User: Which surface of the Yersinia tail fiber assembly protein does this minibinder cover?

Target: MKIYSEPGSDIEYVIHTETFDVPEHWVEMKEPRPDEPAYATQEGVWQLGISAAAKARLLSDALSQRARLISEASNKIDTLKDRIDAGQERMEELRGWQAYRIALDDIDINKAPDIDWPNIPAIVD

Starting binder: SQVLRVLDGGREAVIEALRAGYKVAVTITQSRDGEVLSTRIFIVAARNRRELRRELLAVHRGMAGHMTRRQLRAFRAFIEEVVRS

Here is the predicted structure of the unmutated complex.
């Protein structure tokens, strides 16, 4: 039984056959991965911490979520402006959604996954 | 249960192994706040369920001292599930 990973990866491959063609860029690991978050190094050692690939995925997910929330807020703001133009009393609600969208735009996305997402104004209803 | 949701790169290695005629068993050993903390992919050569069980039990013995008692029991239960049906 041999254990492999890719440098920078948090995936452990346990190979229990002599006939599997191990990819050239895989590294044989000296020990099984620990139970804590860890990633493989070029030296075949598990280093504690979240991998660069995992961090990039978390950042990408946060970027997608922010874009989605901003788009939804923009749609709400546009509809509220139309209702105000039609004579409805919606200015406080509009200000709440505008503040929410500003808060989303101001997020330091590089702090993903540790992001304090602002509260959605519709929760008040 | 399943298994490949966060690790699409790992999924392709599993698919390649299956296409090459290997039997593959995937476990996720830890998850925290919806994030996968570790993934283990076992690649064995097996042609039937009896051989698959034998090979995975050999891996289970080889993981002694590298897993906690709880993890080893969960892995044994997973092996029995994989070879059922």
């Amino acid at each position: 039984m041999k254990i492999y990973s890719e440098p920078g990866s948090d995936i452990e491959y346990v190979i229990h056959t002599e006939t599997f063609d191990v990819p050239e860029h895989w590294v044989e690991m000296k020990e099984p991965r620990p139970d804590e978050p860890a990633y493989a190094t070029q030296e075949g050692v598990w280093q504690l911490g979240i991998s660069a690939a995992a961090k990039a995925r978390l950042l990408s997910d946060a970027l997608s979520q922010r874009a989605r929330l901003i788009s939804e807020a923009s749609n709400k703001i546009d509809t509220l402006k139309d209702r105000i133009d039609a004579g409805q009393e919606r200015m406080e609600e509009l200000r709440g959604w505008q503040a929410y969208r500003i808060a989303l735009d101001d997020i330091d996305i590089n702090k993903a996954p540790d992001i304090d997402w602002p509260n959605i104004p519709a929760i008040v209803d | 249960s399943q298994v490949l949701r966060v690790l699409d790169g790992g999924r392709e290695a599993v698919i390649e192994a299956l296409r090459a005629g290997y039997k593959v068993a995937v476990t996720i050993t830890q998850s925290r706040d919806g994030e996968v903390l570790s993934t283990r992919i076992f690649i064995v050569a097996a042609r039937n369920r009896r051989e698959l069980r034998r090979e995975l039990l050999a891996v289970h013995r080889g993981m002694a001292g590298h897993m906690t008692r709880r993890q080893l029991r969960a892995f044994r239960a997973f092996i029995e599930e994989v070879v059922r049906s």

Reply: It covers the target's strand from Glu12 to Ile15, the flanking loops, and a loop around Arg33. The binder's fourth strand pairs with that strand through backbone hydrogen bonds. All structures and binding changes here are computed, with no measurement to confirm them. Each variant is compared with the template, the best design so far.

User: Briefly: Lys23Leu and binding?

Reply: It improves predicted binding greatly. Lys23, on the binder's third strand, has no lasting contact with the target, whereas leucine rests against the target's Phe20. A nonpolar side chain probably suits that aromatic ring better than a charged one. This variant becomes the template.

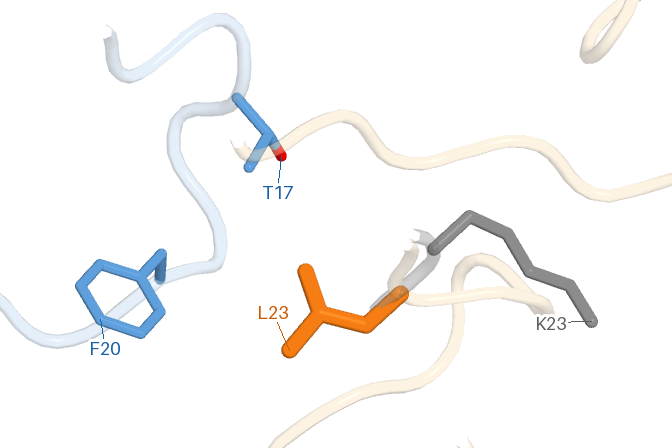
Lys23Leu near the target's Thr17 and Phe20, with the old side chain gray, the new one orange and target residues blue. The close-ups each come from a single predicted structure, whose polar contacts are dashed; some don't hold up in repeat predictions, and the text doesn't count them.

User: Does Val44Leu raise, lower or preserve binding?

Reply: It lowers it sharply in the prediction. Val44, on the pairing strand, lies against the target's His16. The leucine variant has no reliable modelled placement, so contacts cannot explain the drop. Valine stays.

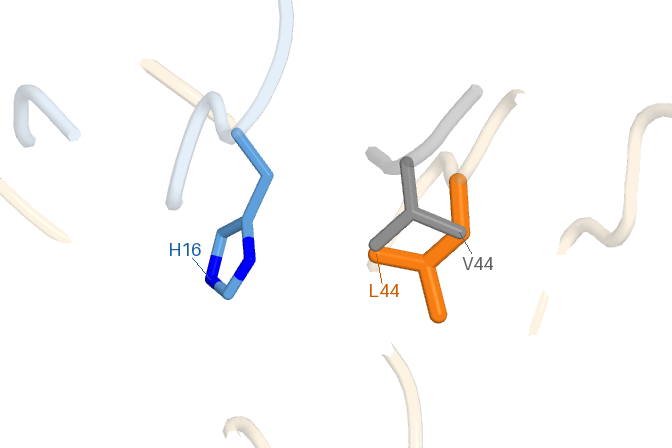
Val44Leu, laid onto the template's pose, beside the target's His16.

User: Is binding impaired by Glu55Asn?

Reply: Yes, it is predicted to be impaired. Glu55, in the binder's first helix, only grazes the target's His16. Asparagine sits against it, as does the binder's Val59 now. However, the binder's Ala45 leaves the target's Thr17, and its His66 trades a hydrogen bond with the target's Asp35 for contact with Pro32. Those losses may outweigh the gains.

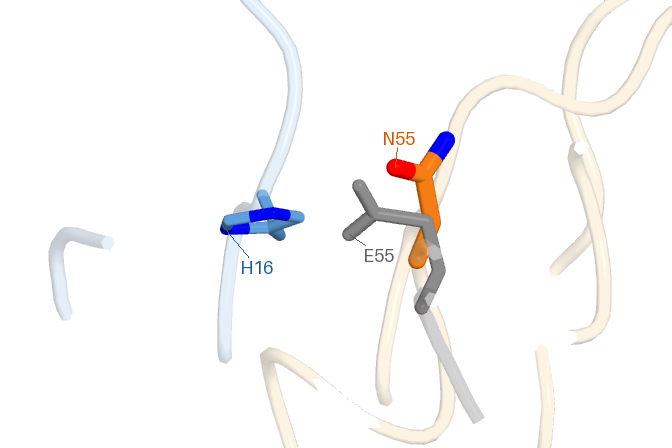
Glu55Asn beside the target's His16.

User: Were the binder to carry Gln2Asn and Val44Leu, how would it fare?

Reply: Likely far worse than the template. Gln2, on the binder's first strand, has no regular target contact, while Val44 touches the target's His16. Again no dependable pose emerges. Val44Leu alone does similar damage on this template, so Gln2Asn evidently offers no rescue.

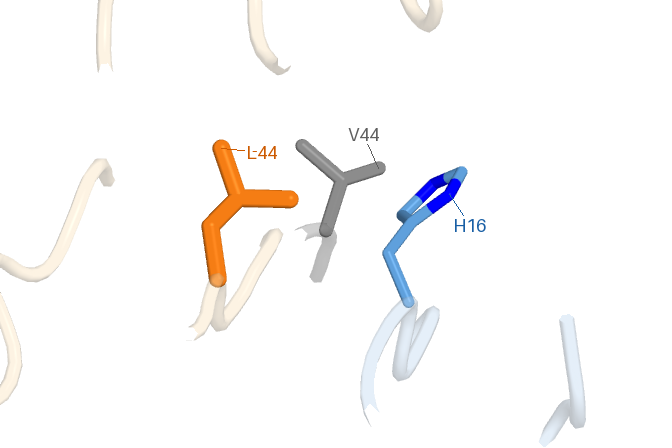
Val44Leu from the paired changes, with the target's His16.

User: Would Leu18Val with Glu35Val tighten or loosen the grip?

Reply: Tighten it considerably, by prediction. Position 18, on the binder's second strand, makes no sustained target contact before or after. The binder's Glu35, on the pairing strand, brushes the target's Pro37, and valine has no lasting contact there. Contacts don't explain the gain. Valine's preference for strands might help, but neither change can be credited separately. Both join Leu23 in the template.

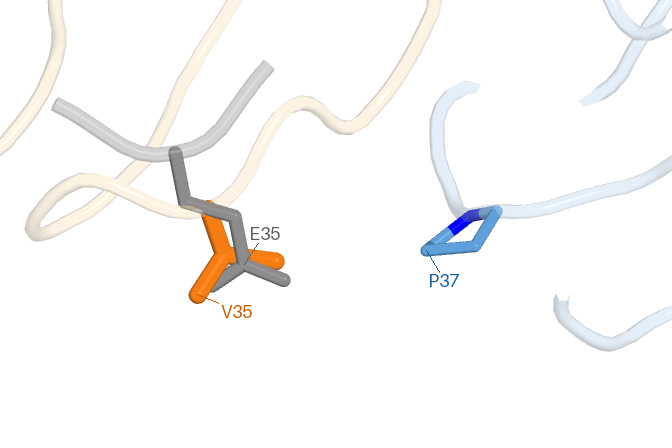
Glu35Val near the target's Pro37.

User: What does Leu37Ala do to binding?

Reply: It has essentially no predicted effect. On the pairing strand, either residue hydrogen-bonds through its backbone to the target's Arg33 and touches the target's Pro37. Leucine's extra bulk seems dispensable, though the template keeps it.

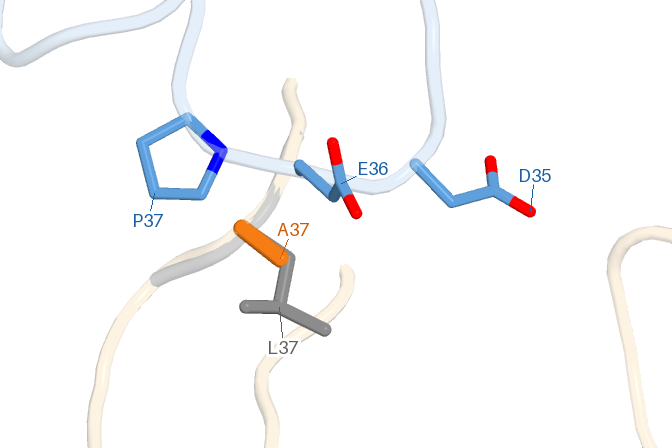
Leu37Ala beside the target's Asp35, Glu36 and Pro37.

User: Indicate whether Ile41Val raises, lowers or preserves binding.

Reply: It preserves it, according to the prediction. Like isoleucine, valine nestles against the target's Ile11 and Tyr13 and makes backbone hydrogen bonds with Glu12 and Val14. Both are branched, nonpolar and comfortable in strands, which probably makes them interchangeable here. Ile41 remains.

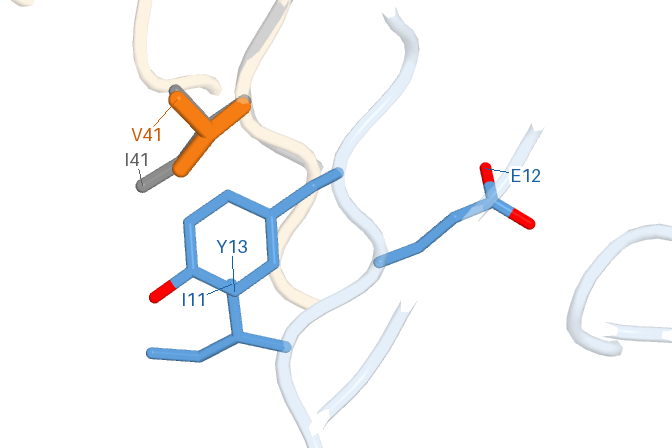
Ile41Val with the target's Ile11, Glu12 and Tyr13.

User: Is binding impaired by Ile41Phe together with Ala45Phe?

Reply: Yes, severely, as modelled. Phe41 retains the backbone bonds and the contact with the target's Tyr13 but loses Ile11. Further along the strand, Phe45 meets the target's Thr17, as alanine does. The rings may fit these sites poorly, but the blame cannot be assigned to either change alone.

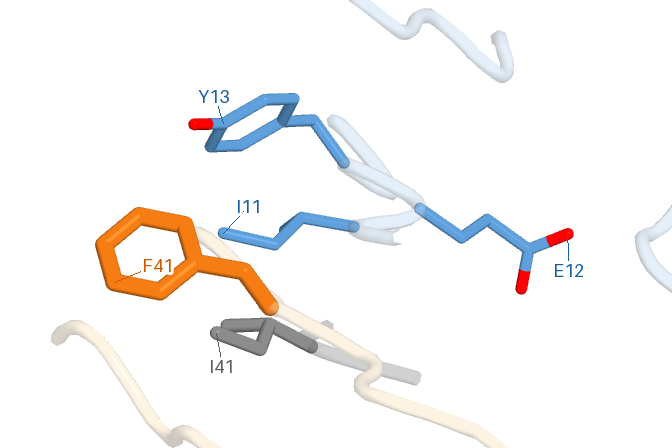
Ile41Phe with the target's Ile11, Glu12 and Tyr13.

User: How would a binder carrying His66Trp fare against the template?

Reply: Likely on par. His66, in a binder loop, touches and hydrogen-bonds to the target's Asp35. Tryptophan instead lies against the target's Ile3, Lys30, Glu31 and Pro32. The binder's Met63 also gains the target's Met1 and Ile3, and its Val59 gains His16. Meanwhile, the binder's Leu37 and Arg40 lose their hydrogen bonds to Arg33, and Arg40 its salt bridge to Asp35. New packing appears to offset lost polar bonds. Histidine stays.

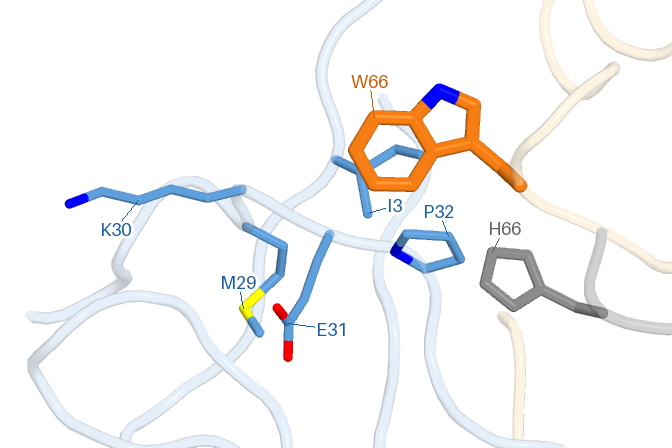
His66Trp, with the old binder laid onto the new pose, near the target's Ile3 and Met29 through Pro32.

User: Would Phe42Gly tighten or loosen the grip?

Reply: It is predicted to loosen it greatly. Phe42, in the middle of the pairing strand, covers the target's Val14, and the glycine variant has no trustworthy pose. Glycine removes the nonpolar side chain and makes the backbone more flexible, and either could be responsible.

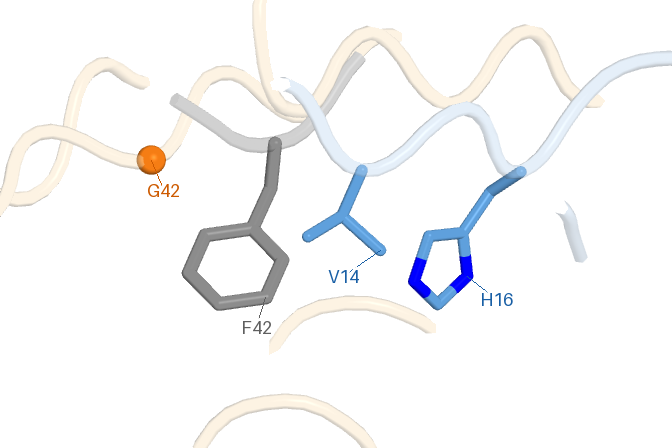
Phe42Gly, laid onto the template's pose, near the target's Val14 and His16.

User: Briefly: Arg40Tyr and binding?

Reply: It impairs predicted binding heavily. Arg40, on the pairing strand, forms salt bridges with the target's Glu12 and Asp35. It also lies against Arg33, despite their like charges, and hydrogen-bonds to that residue's backbone. Tyrosine keeps only the packing against Glu12, though the binder's Val59 gains the target's His16. A neutral ring probably cannot replace a long, positive side chain between these acidic residues.

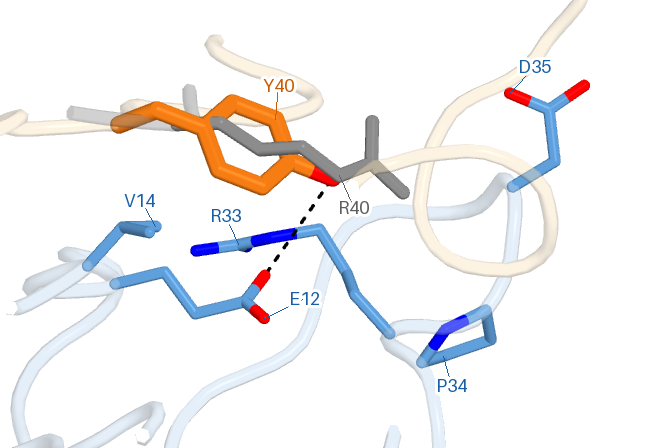
Arg40Tyr among the target's Glu12, Val14, Arg33, Pro34 and Asp35.

User: Does Arg40Pro raise, lower or preserve binding?

Reply: It lowers it steeply in the prediction, leaving no credible placement on the target. Proline cannot supply arginine's salt bridges, and its ring, which constrains the backbone and removes an amide hydrogen, may also distort the pairing strand.

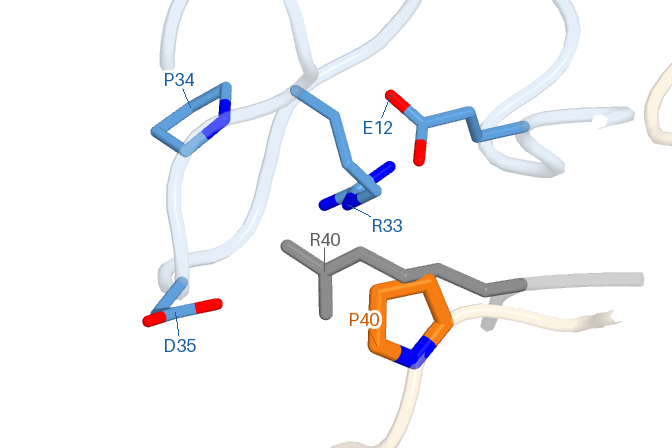
Arg40Pro, laid onto the template's pose, near the target's Glu12, Arg33, Pro34 and Asp35.

User: On the present template, is binding impaired by Gln2Asn with Val44Leu?

Reply: No, it is predicted to be preserved. Position 2 still has no regular target contact, and Leu44 skims the target's His16 and Thr17, where valine rests against His16. This pair is very damaging before Val18 and Val35 arrive, so its cost seems to depend on the rest of the binder. With no gain, it is not carried forward.

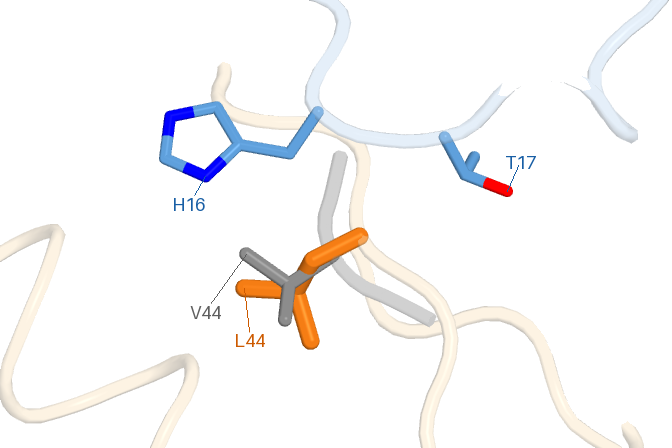
Val44Leu near the target's His16 and Thr17.

User: Were the binder to carry Ser38Lys, how would it fare?

Reply: Likely worse than the template. Ser38, on the pairing strand, touches the target's Arg33. Lysine keeps that contact and adds a salt bridge to Asp35, but the binder's Arg40 loses its packing and hydrogen bond with Arg33. A second long, positive side chain may compete with Arg40, costing more than the new bridge returns.

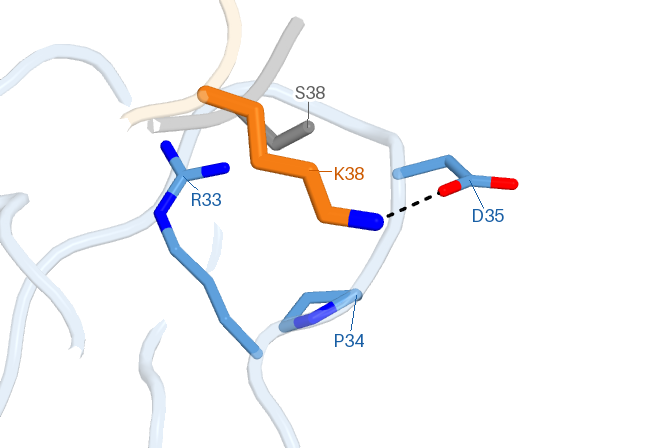
Ser38Lys beside the target's Arg33, Pro34 and Asp35.

User: Would Arg40Gln tighten or loosen the grip?

Reply: Loosen it, as computed. Glutamine touches and hydrogen-bonds to the target's Glu12, but both salt bridges and the Arg33 contacts disappear. That remaining hydrogen bond may be why the drop is milder than with tyrosine or proline. Together, these variants suggest that the position needs arginine's charge and reach.

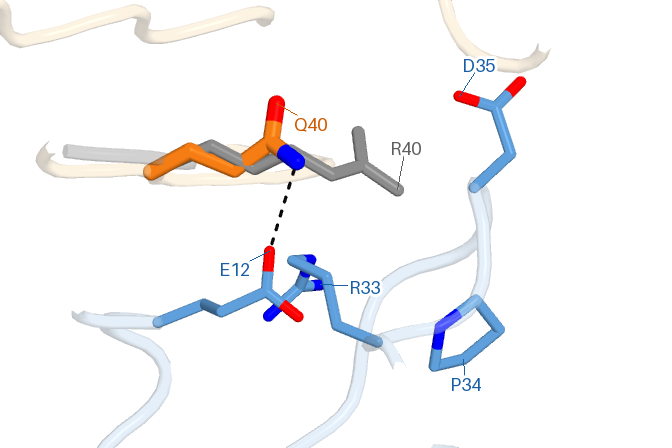
Arg40Gln with the target's Glu12, Arg33, Pro34 and Asp35.

User: What does His66Ile do to binding?

Reply: It impairs it, by prediction. Isoleucine cannot make histidine's side-chain hydrogen bond and hardly reaches the target's Asp35. The binder's Ser38 picks up a hydrogen bond to Asp35, apparently not enough to compensate. Tryptophan also gives up Asp35, but it finds a broad alternative surface, which isoleucine does not.

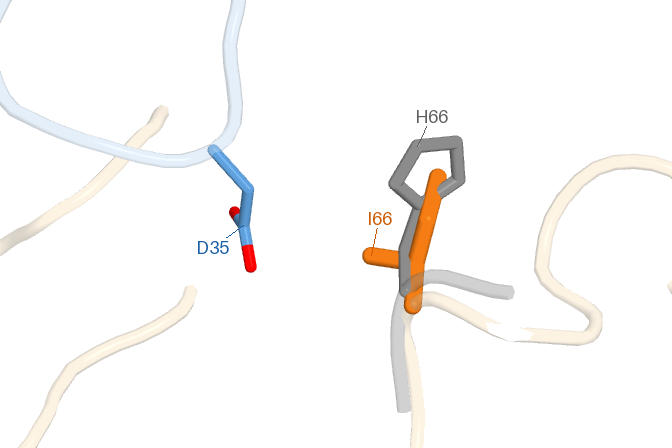
His66Ile near the target's Asp35.

User: Which design is best overall?

Reply: The one carrying Leu18Val, Lys23Leu and Glu35Val. It is predicted to bind far better than the start, and its modelled interface is confident.

Final binder: SQVLRVLDGGREAVIEAVRAGYLVAVTITQSRDGVVLSTRIFIVAARNRRELRRELLAVHRGMAGHMTRRQLRAFRAFIEEVVRS

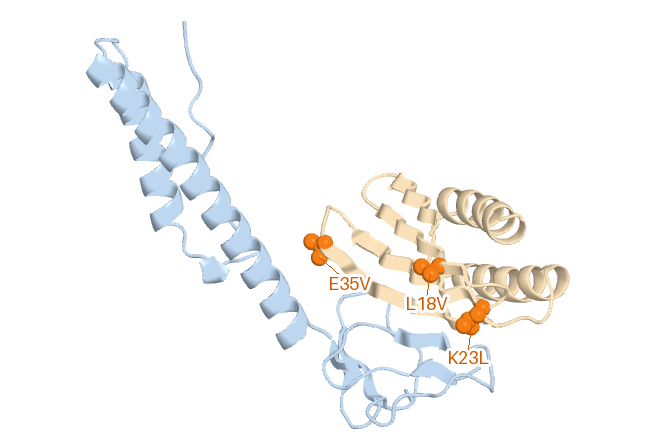
The final complex, with the target pale blue, the binder pale orange and side chains that differ from the start as orange spheres.

User: What does this target want from a binder?

Reply: The predictions favor a strand whose positions 39, 41 and 43 pair with the target's backbone at Glu12, Val14 and His16. Nonpolar side chains line it: isoleucine or valine at 41 against the target's Ile11 and Tyr13, Phe42 over Val14, and Ile43 against Ile15 and Phe20. Val44 is the safer choice beside the target's His16, since leucine is tolerated only on the later template.

They also favor the binder's Arg40 bridging the target's Glu12 and Asp35, with a small Ser38 nearby. Binder position 66 does best with histidine bonding to Asp35 or tryptophan packing around Pro32, while 37 accepts leucine or alanine. Leucine is preferred to lysine at 23, probably for its contact with the target's Phe20, and the valines at 18 and 35 help as a pair for reasons the contacts leave open.

The predictions argue against tyrosine, proline or glutamine at 40, glycine at 42, phenylalanines at 41 and 45 together, lysine at 38, asparagine at 55 and isoleucine at 66. An added contact can be a poor trade when it displaces existing ones.